# Substitution by substitution: a minibinder against the tRNA-binding protein YgjH

The target is the bacterial tRNA-binding protein YgjH.

Target sequence: MTPDVQRTNEPLTGSRCQREDRRVGAAQTRNRNRKPWTATAMKTISWDEFEQVELRVGTIVDVSDFPEARKPAWKITADFGDEFGTRVSSAQITDLYTKEDLLGRQIVGVINFPPKQIGPVRSEFLVTGFYRPDGAVVLAVPEREVPNGAKLA

Starting binder sequence: SVEDELREFFLGYFPEDEKERLKAFFNWLIEEIKEKGLDSLSVEEQKKLLIEQTEKQDKIQDEYYYGFLKN

Predicted structure:
């Protein structure tokens, strides 16, 4: 369920990212992030909207230091198969993963964001994962090996 | 040298606890300034560029990498 992200189109706008009002149910019962007994509606999407995000499997083929990054990050290169090729990204995944942990590992990346210049790194995909409560990122990965370029569906 | 003056200014402008990443980041910025021909600007103008680009990059990096994952 992750986005994509597009730079500065932040928040609280009418209808995409999931910031739809979670605080309203019956007005008098809603407080702090608590939901009322009448659940706040989650924004829904269509099948077409889901498919527009190119979530694809890649294999990490290179990991190098990224000392220029504001927050600790690896510069990673992943092979997304013959159709999509190799791509470079930077990822803030240094808390749980050494270079040795990452090399050869399959990951799930979003490959259809516009490239973004992050210091000297032209970032060409977004590696996906989950934040732990302490802020560390756990990678999203295919449970078993699949061909590079396989689309998450 | 001008580069040394810029480096000293830059590293003194930001919090001390970011010193190591800022040294690496400065090396990249100064090469970008040279590549774009901006090293002909006055020292004071180059100082402004260094600060502005750092703040822009910090914002980009804070918003980009995991902004989507926090939603």
């Amino acid at each position: 369920m992750t986005p994509d992200v597009q730079r500065t189109n932040e928040p609280l706008t009418g209808s995409r990212c999931q910031r739809e009002d979670r605080r309203v149910g019956a007005a008098q019962t809603r407080n702090r992030n608590r939901k009322p007994w009448t659940a706040t509606a989650m924004k829904t999407i269509s099948w077409d909207e889901f498919e527009q995000v190119e979530l694809r499997v890649g294999t990490i083929v290179d990991v190098s230091d990224f000392p220029e990054a504001r927050k600790p990050a690896w510069k990673i290169t992943a092979d997304f198969g013959d159709e999509f090729g190799t791509r470079v990204s930077s990822a803030q995944i240094t808390d749980l993963y050494t270079k040795e942990d990452l090399l050869g590992r399959q990951i799930v990346g979003v490959i259809n964001f516009p490239p973004k210049q992050i210091g000297p790194v032209r970032s060409e995909f977004l590696v996906t994962g989950f934040y732990r409560p302490d802020g560390a990122v756990v990678l999203a990965v295919p449970e078993r090996e699949v061909p590079n370029g396989a689309k998450l569906a | 040298s001008v580069e040394d003056e810029l480096r000293e200014f830059f590293l003194g402008y930001f919090p001390e606890d970011e010193k190591e990443r800022l040294k690496a980041f400065f090396n990249w910025l100064i090469e970008e300034i040279k590549e774009k021909g901006l090293d002909s600007l006055s020292v004071e103008e180059q100082k402004k560029l260094l600060i502005e680009q750092t703040e822009k990059q910090d914002k980009i990096q804070d918003e980009y990498y995991y902004g989507f994952l926090k939603n």

Every structure and every verdict on binding here is computed by structure prediction; none of it has been measured.

## 1. W28→F and Q57→Y

With W28→F and Q57→Y made together, the modelled interaction gets weaker, so the starting design remains the parent. In the parent, W28 on helix 2 packs against target G119 and P120, while the side chain of Q57 on helix 3 hydrogen-bonds to the backbone of target Q117 and G119. The model gives no dependable placement for either new ring, so the cause stays open, and the pair can't be split into separate effects.

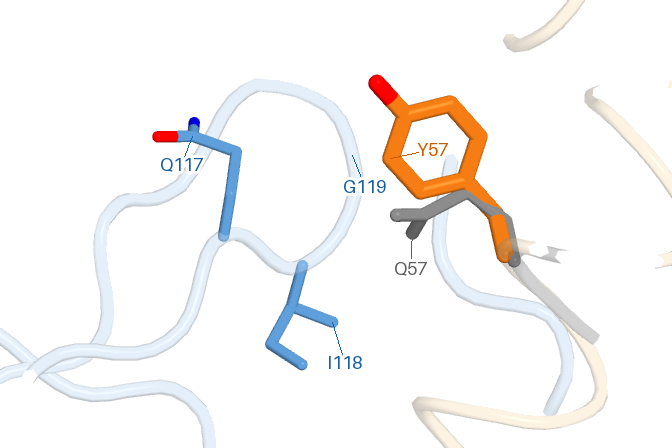
Close-up of Q57→Y laid onto the earlier design's pose, with the old side chain gray, the new one orange and target residues Q117, I118 and G119 blue. Only one of the repeated predictions is pictured each time, with dashes for its possible hydrogen bonds; some don't hold up in repeat predictions, and the text doesn't count them.

## 2. Y65→H and L69→Y

Y65→H on helix 3 and L69→Y in the C-terminal loop leave computed binding about level, and the parent stays. Y65 starts with a hydrogen bond to target S90 and packing on S90 and Q92; H65 hydrogen-bonds to target Y131 instead. L69 gives up Y131, and Y69 lies against K116. One plausible reading is that the new polar and aromatic contacts roughly repay the lost ones.

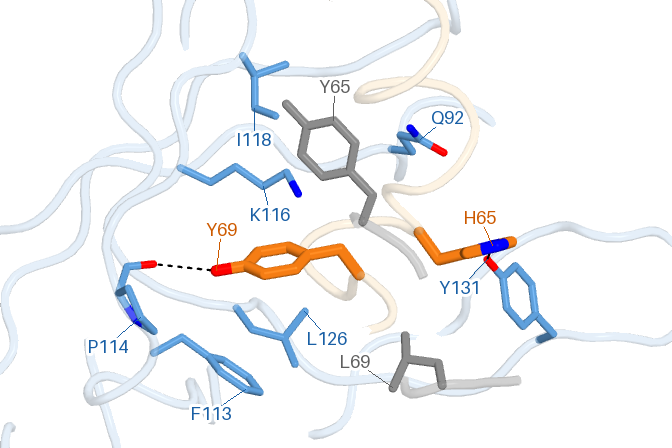
Close-up of Y65→H and L69→Y, with target residues including Q92, K116, I118 and Y131.

## 3. R21→D and Q57→W

This step pairs R21→D on helix 2 with Q57→W on helix 3, and predicted affinity is far lower. The parent is kept. R21 packs on target R70 despite their like charges, and Q57 holds its backbone hydrogen bonds to Q117 and G119. An acid near R70 looks sensible on charge alone, yet the pair does badly. Neither new side chain is placed with confidence, so the contacts can't say which one is responsible.

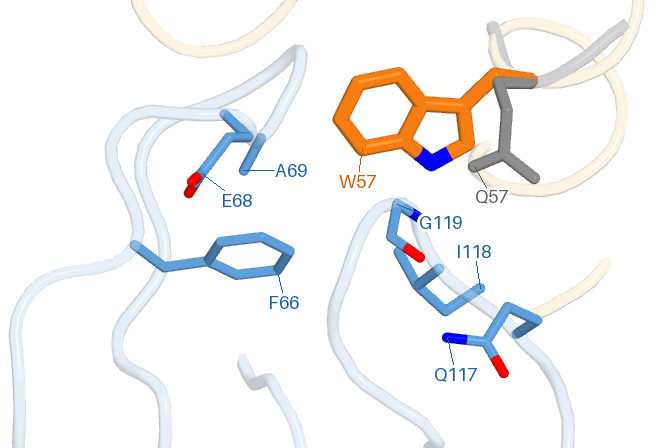
Close-up of Q57→W laid onto the earlier design's pose, with target residues including Q117, I118 and G119.

## 4. Y66→L

Y66→L, alone on helix 3, barely moves the computed binding; the parent is unchanged. Y66 packs on target Y131 and V137, whereas L66 has no lasting contact with the target. Since the substitution stands alone, the inference is fairly direct: in this parent, the aromatic contact at 66 contributes little to the prediction.

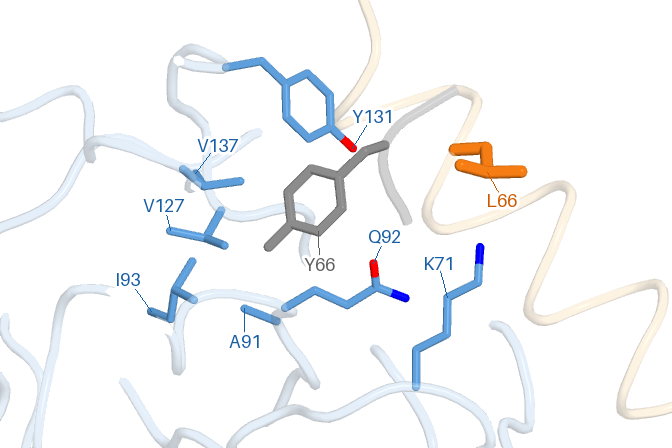
Close-up of Y66→L, with target residues including Q92, V127, Y131 and V137.

## 5. Y64→H and Y65→V

Swapping two neighbouring tyrosines on helix 3, Y64→H and Y65→V, gives a modelled interaction of about the same strength, and the parent carries on. H64 still packs on target K116 and I118, as Y64 does. V65 keeps Q92 but loses S90, including the hydrogen bond, because valine's side chain has no polar group to make one. That bond is probably worth little here, unless H64 is compensating.

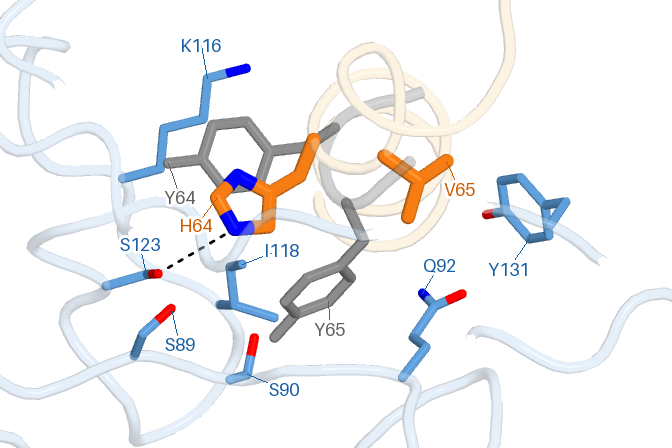
Close-up of Y64→H and Y65→V, with target residues including S90, Q92, K116 and I118.

## 6. F68→I

For F68→I, in the loop after helix 3, predicted affinity is essentially unchanged and the parent stays in place. F68 packs on target F113 and L126. I68 settles elsewhere, against G129 and V137, with a backbone-to-backbone hydrogen bond to V127. Both side chains are hydrophobic, which may be why one greasy contact can stand in for another.

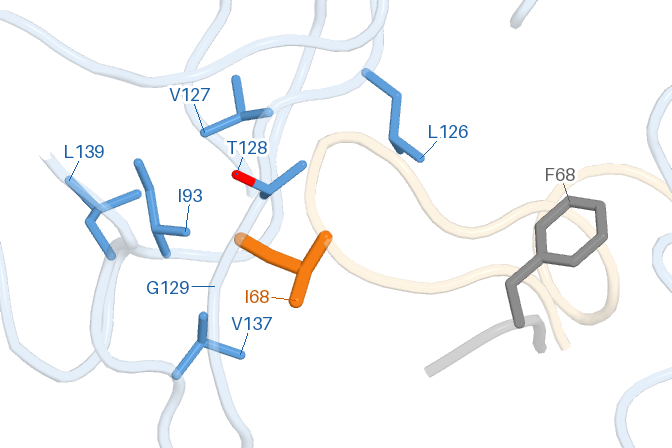
Close-up of F68→I with the old binder laid onto the new pose, and target residues including L126, V127, G129 and V137.

## 7. Y65→V and L69→F

Y65→V returns, now with L69→F, and computed binding again holds about steady; the parent is retained. V65 keeps only its packing on target Q92. F69 moves from Y131 to F113, and binder D62 no longer packs on target R70. Valine at 65 has now been tolerated in two different pairs, which suggests that the tyrosine's polar contact is not essential in this parent.

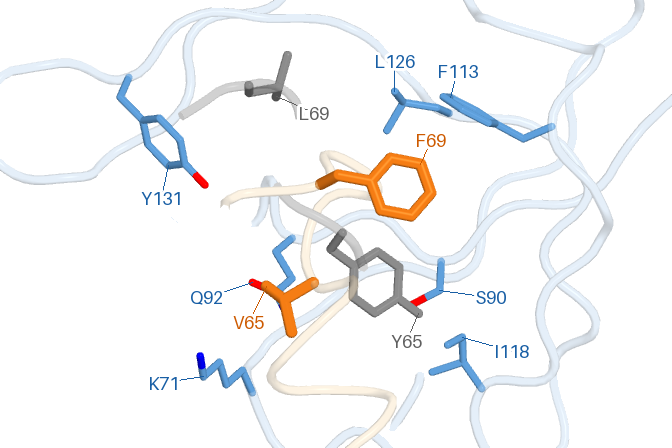
Close-up of Y65→V and L69→F, with target residues including S90, Q92, F113 and Y131.

## 8. Q61→L and E63→Q

Q61→L and E63→Q, both on helix 3, make the modelled interaction weaker, and the parent is kept. The Q61 side chain hydrogen-bonds to the backbone of target R70 and packs on I118; E63 has almost no contact. Leucine can't form that hydrogen bond, a likely part of the loss, though the new side chains are not confidently placed and E63→Q can't be ruled out.

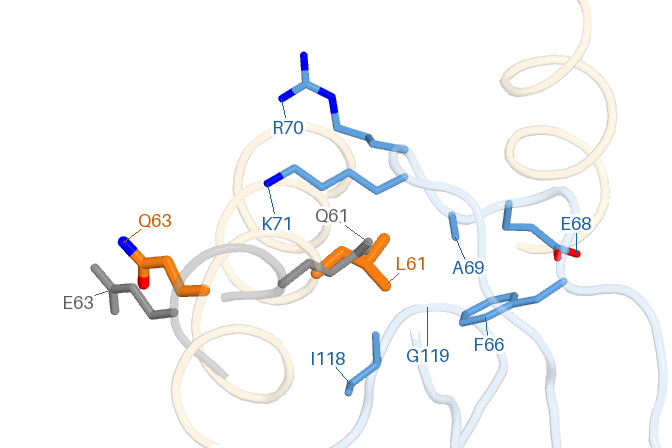
Close-up of Q61→L and E63→Q, with target residues including A69, R70, K71 and I118.

## 9. F25→L and I60→V

Here two hydrophobic side chains are trimmed, F25→L on helix 2 and I60→V on helix 3, and predicted affinity stays much the same. The parent does not change. L25 has only a slight touch on target E68, where F25 packs, while V60 still packs on K116. Binder R21 gains E68 and A69, but D58 loses its salt bridge with R70 and D62 its packing there. These gains and losses may offset each other.

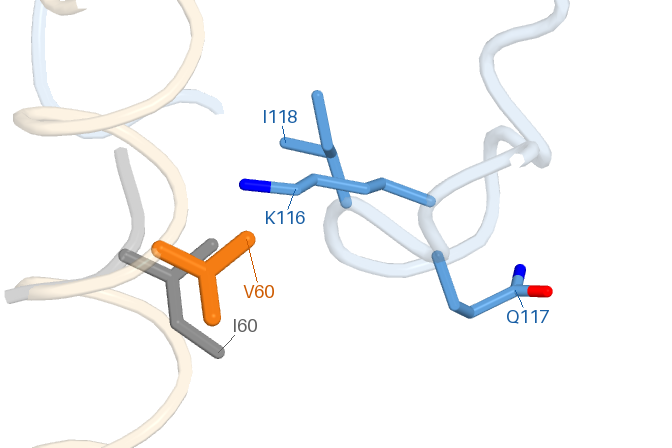
Close-up of I60→V, with target residues K116, Q117 and I118.

## 10. N71→Q

N71→Q, at the very end of the chain, leaves computed binding about where it was, and the parent stands. Neither N71 nor Q71 has a steady contact with the target. The one recorded loss is D62 packing on target R70, and it comes with a shift in pose. A near-neutral result fits a swap between two similar polar side chains away from the interface.

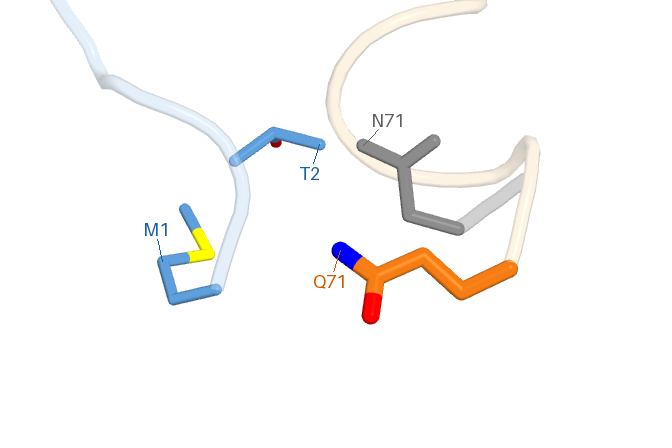
Close-up of N71→Q with the old binder laid onto the new pose, and target residues M1 and T2.

## 11. E18→V and Y66→W

Combining E18→V, in the loop before helix 2, with Y66→W lowers the predicted affinity, so the parent remains. E18 only grazes target R70, and Y66 packs on Y131 and V137. Losing a negative charge near R70 could hurt, and so could the bulkier ring at 66. With neither new side chain reliably placed, the model doesn't separate the two.

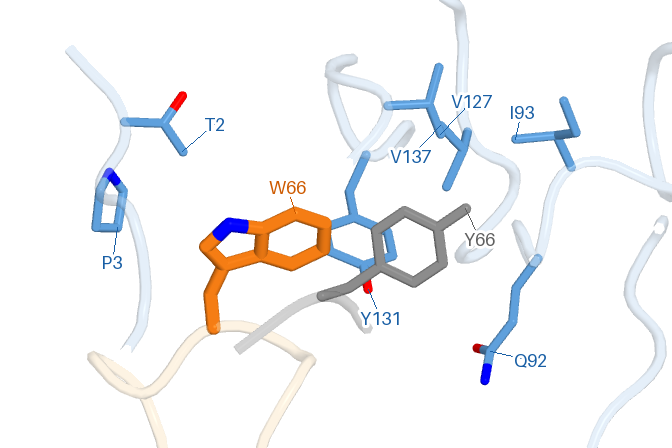
Close-up of Y66→W laid onto the earlier design's pose, with target residues including Q92, V127, Y131 and V137.

## 12. F25→M and Y64→E

With F25→M on helix 2 and Y64→E on helix 3, computed binding goes up, and this design becomes the new parent. M25 still packs on target E68. E64 gives up the tyrosine's packing on K116 and I118 and makes no steady contact of its own. Elsewhere, binder E18 gains a salt bridge with R70, and R21 now packs on E68 and A69. Those opposite-charge pairings may help, but the credit belongs to the pair of substitutions.

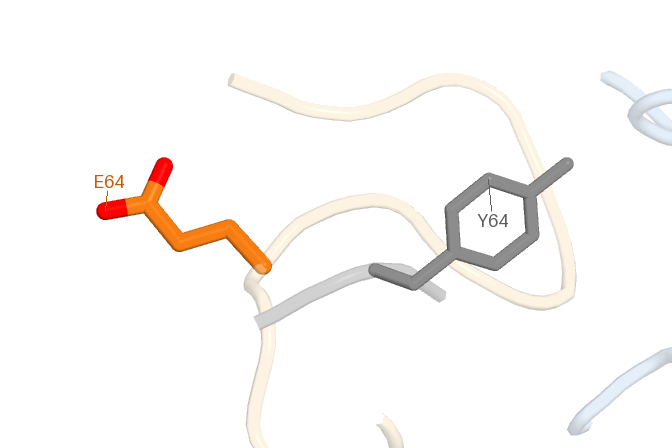
Close-up of Y64→E with the old binder laid onto the new pose, where no target residue is close enough to be drawn.

## 13. Q57→Y

Q57→Y is tried again, this time alone and in the new parent, and the modelled interaction gets stronger. Y57 is carried forward. It loses the glutamine's hydrogen bonds to the backbone of Q117 and G119 but packs on Q117, I118 and G119. The larger aromatic surface probably outweighs those bonds. Nearby, I60 gains I118 and the Q61 side chain adds a hydrogen bond to the backbone of K71, while E18 keeps R70 only by packing, without its salt bridge.

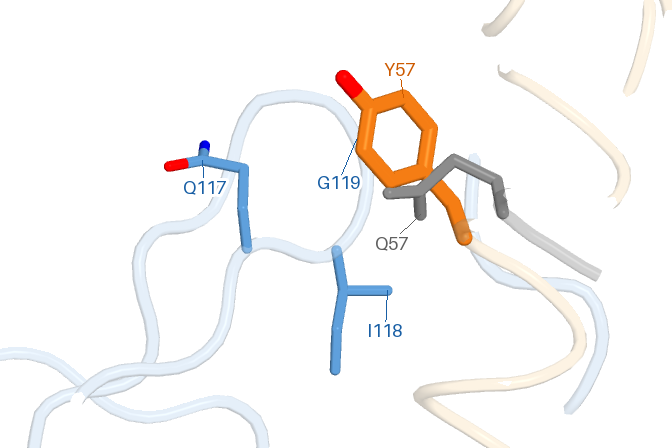
Close-up of Q57→Y, with target residues Q117, I118 and G119.

## 14. Q61→N

Q61→N shortens one side chain by a single carbon, and predicted affinity falls a long way; the parent keeps Q61. N61 still hydrogen-bonds to the backbone of target R70 and K71 and still packs on I118, but not on K71. Binder D62 also loses its salt bridge with K71, and E18 its packing on R70. The shorter reach is a reasonable suspect, even though the main hydrogen bonds survive in the model.

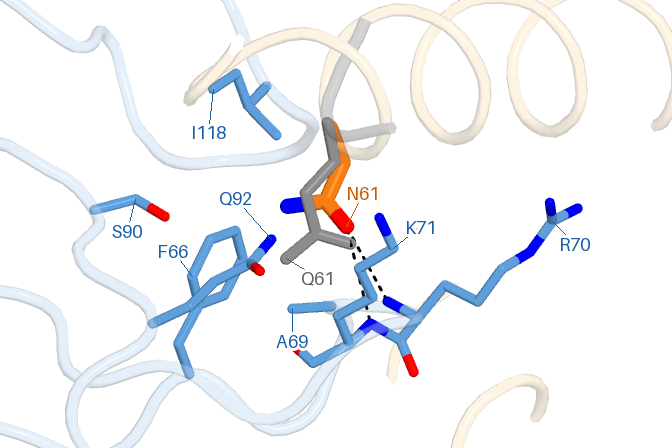
Close-up of Q61→N, with target residues including R70, K71, Q92 and I118.

## 15. W28→F and E31→K

W28→F comes back with E31→K, also on helix 2, and computed binding rises; both substitutions join the parent. F28 packs on target G119 and P120 just as W28 does, and neither E31 nor K31 has a steady target contact. The listed contacts therefore don't explain the gain. They do suggest that a smaller aromatic ring is enough for this patch.

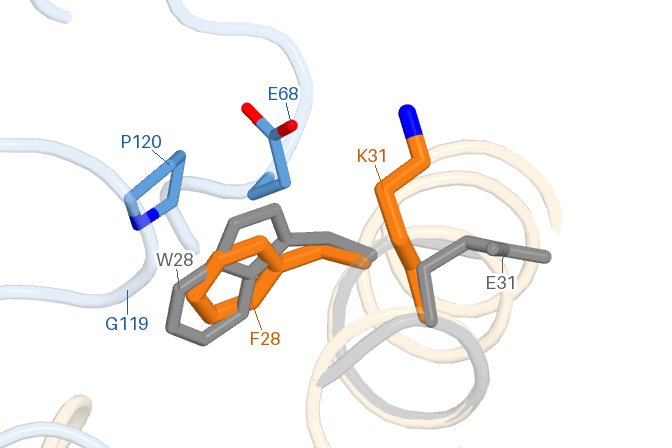
Close-up of W28→F and E31→K with the old binder laid onto the new pose, and target residues E68, G119 and P120.

## 16. Y13→R and Q53→E

Y13→R on helix 1 and Q53→E on helix 3 weaken the modelled interaction, and the parent is unchanged. None of the four side chains, old or new, touches the target steadily. The pose shifts, but the contacts give no reason for the drop.

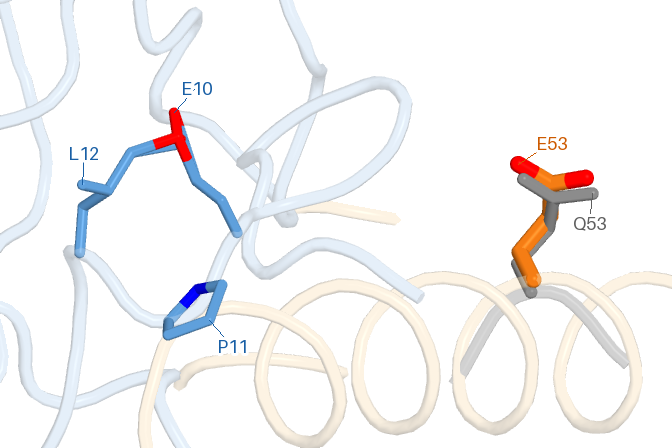
Close-up of Q53→E, with target residues E10, P11 and L12.

## 17. L38→F and D58→N

L38→F, in a loop away from the target, and D58→N, on helix 3, together leave predicted affinity far lower, so the parent stays. N58 still packs on target R70, but the salt bridge is gone because asparagine carries no charge. That is the clearest suspect, although L38→F may contribute. New packing on A69 by R21 and Q61 does not rescue the prediction.

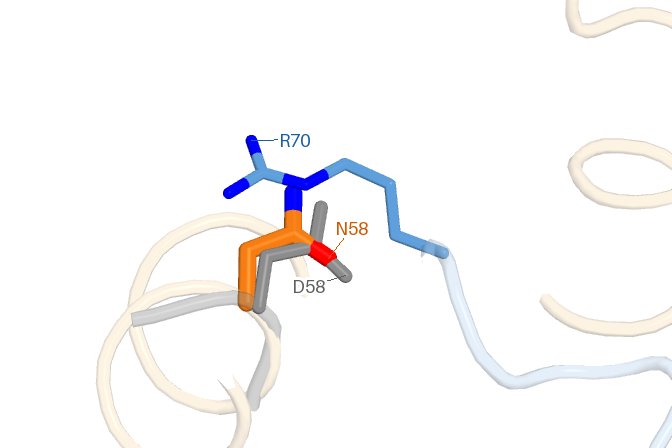
Close-up of D58→N, with target residue R70.

## The final design

The parent left standing is the strongest design of the series, with a far stronger predicted interaction than the start. It carries F25→M, W28→F, E31→K, Q57→Y and Y64→E.

Final binder sequence: SVEDELREFFLGYFPEDEKERLKAMFNFLIKEIKEKGLDSLSVEEQKKLLIEQTEKYDKIQDEEYYGFLKN

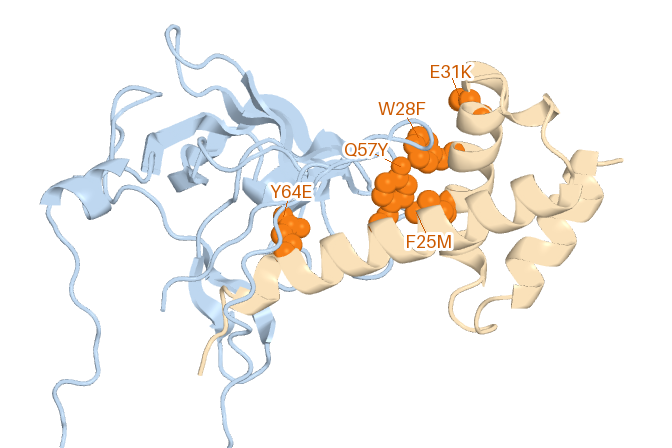
The whole final complex, with the target pale blue, the binder pale orange and the side chains that differ from the start shown as orange spheres.

## What this target wants from a binder

The predictions favor acids facing the target's basic pair, R70 and K71. In the final model D58 bridges to R70, and D62 to both. Keep the charge at 58, with the caveat that D58→N was tested only alongside L38→F.

Position 61 favors glutamine, whose side chain reaches the backbone of R70 and K71. Asparagine alone is far worse, and leucine is worse in a pair.

Around Q117 to P120, the predictions favor aromatic packing from Y57 and F28. Context matters: those two substitutions together look worse in the starting design, yet Y57 helps alone in a later parent, and F28 then helps alongside E31→K. Tryptophan at 57 appears only in a poor pair with R21→D, so both are best treated with caution.

M25 suits the spot beside E68, and position 64 seems not to need its tyrosine, though that evidence comes from one pair. Positions 65, 68 and 69 accept several side chains with little predicted change. At 66, leucine is tolerated, while tryptophan appears only in a weaker pair. Finally, Y13→R with Q53→E is a reminder that substitutions away from the interface can still cost predicted affinity.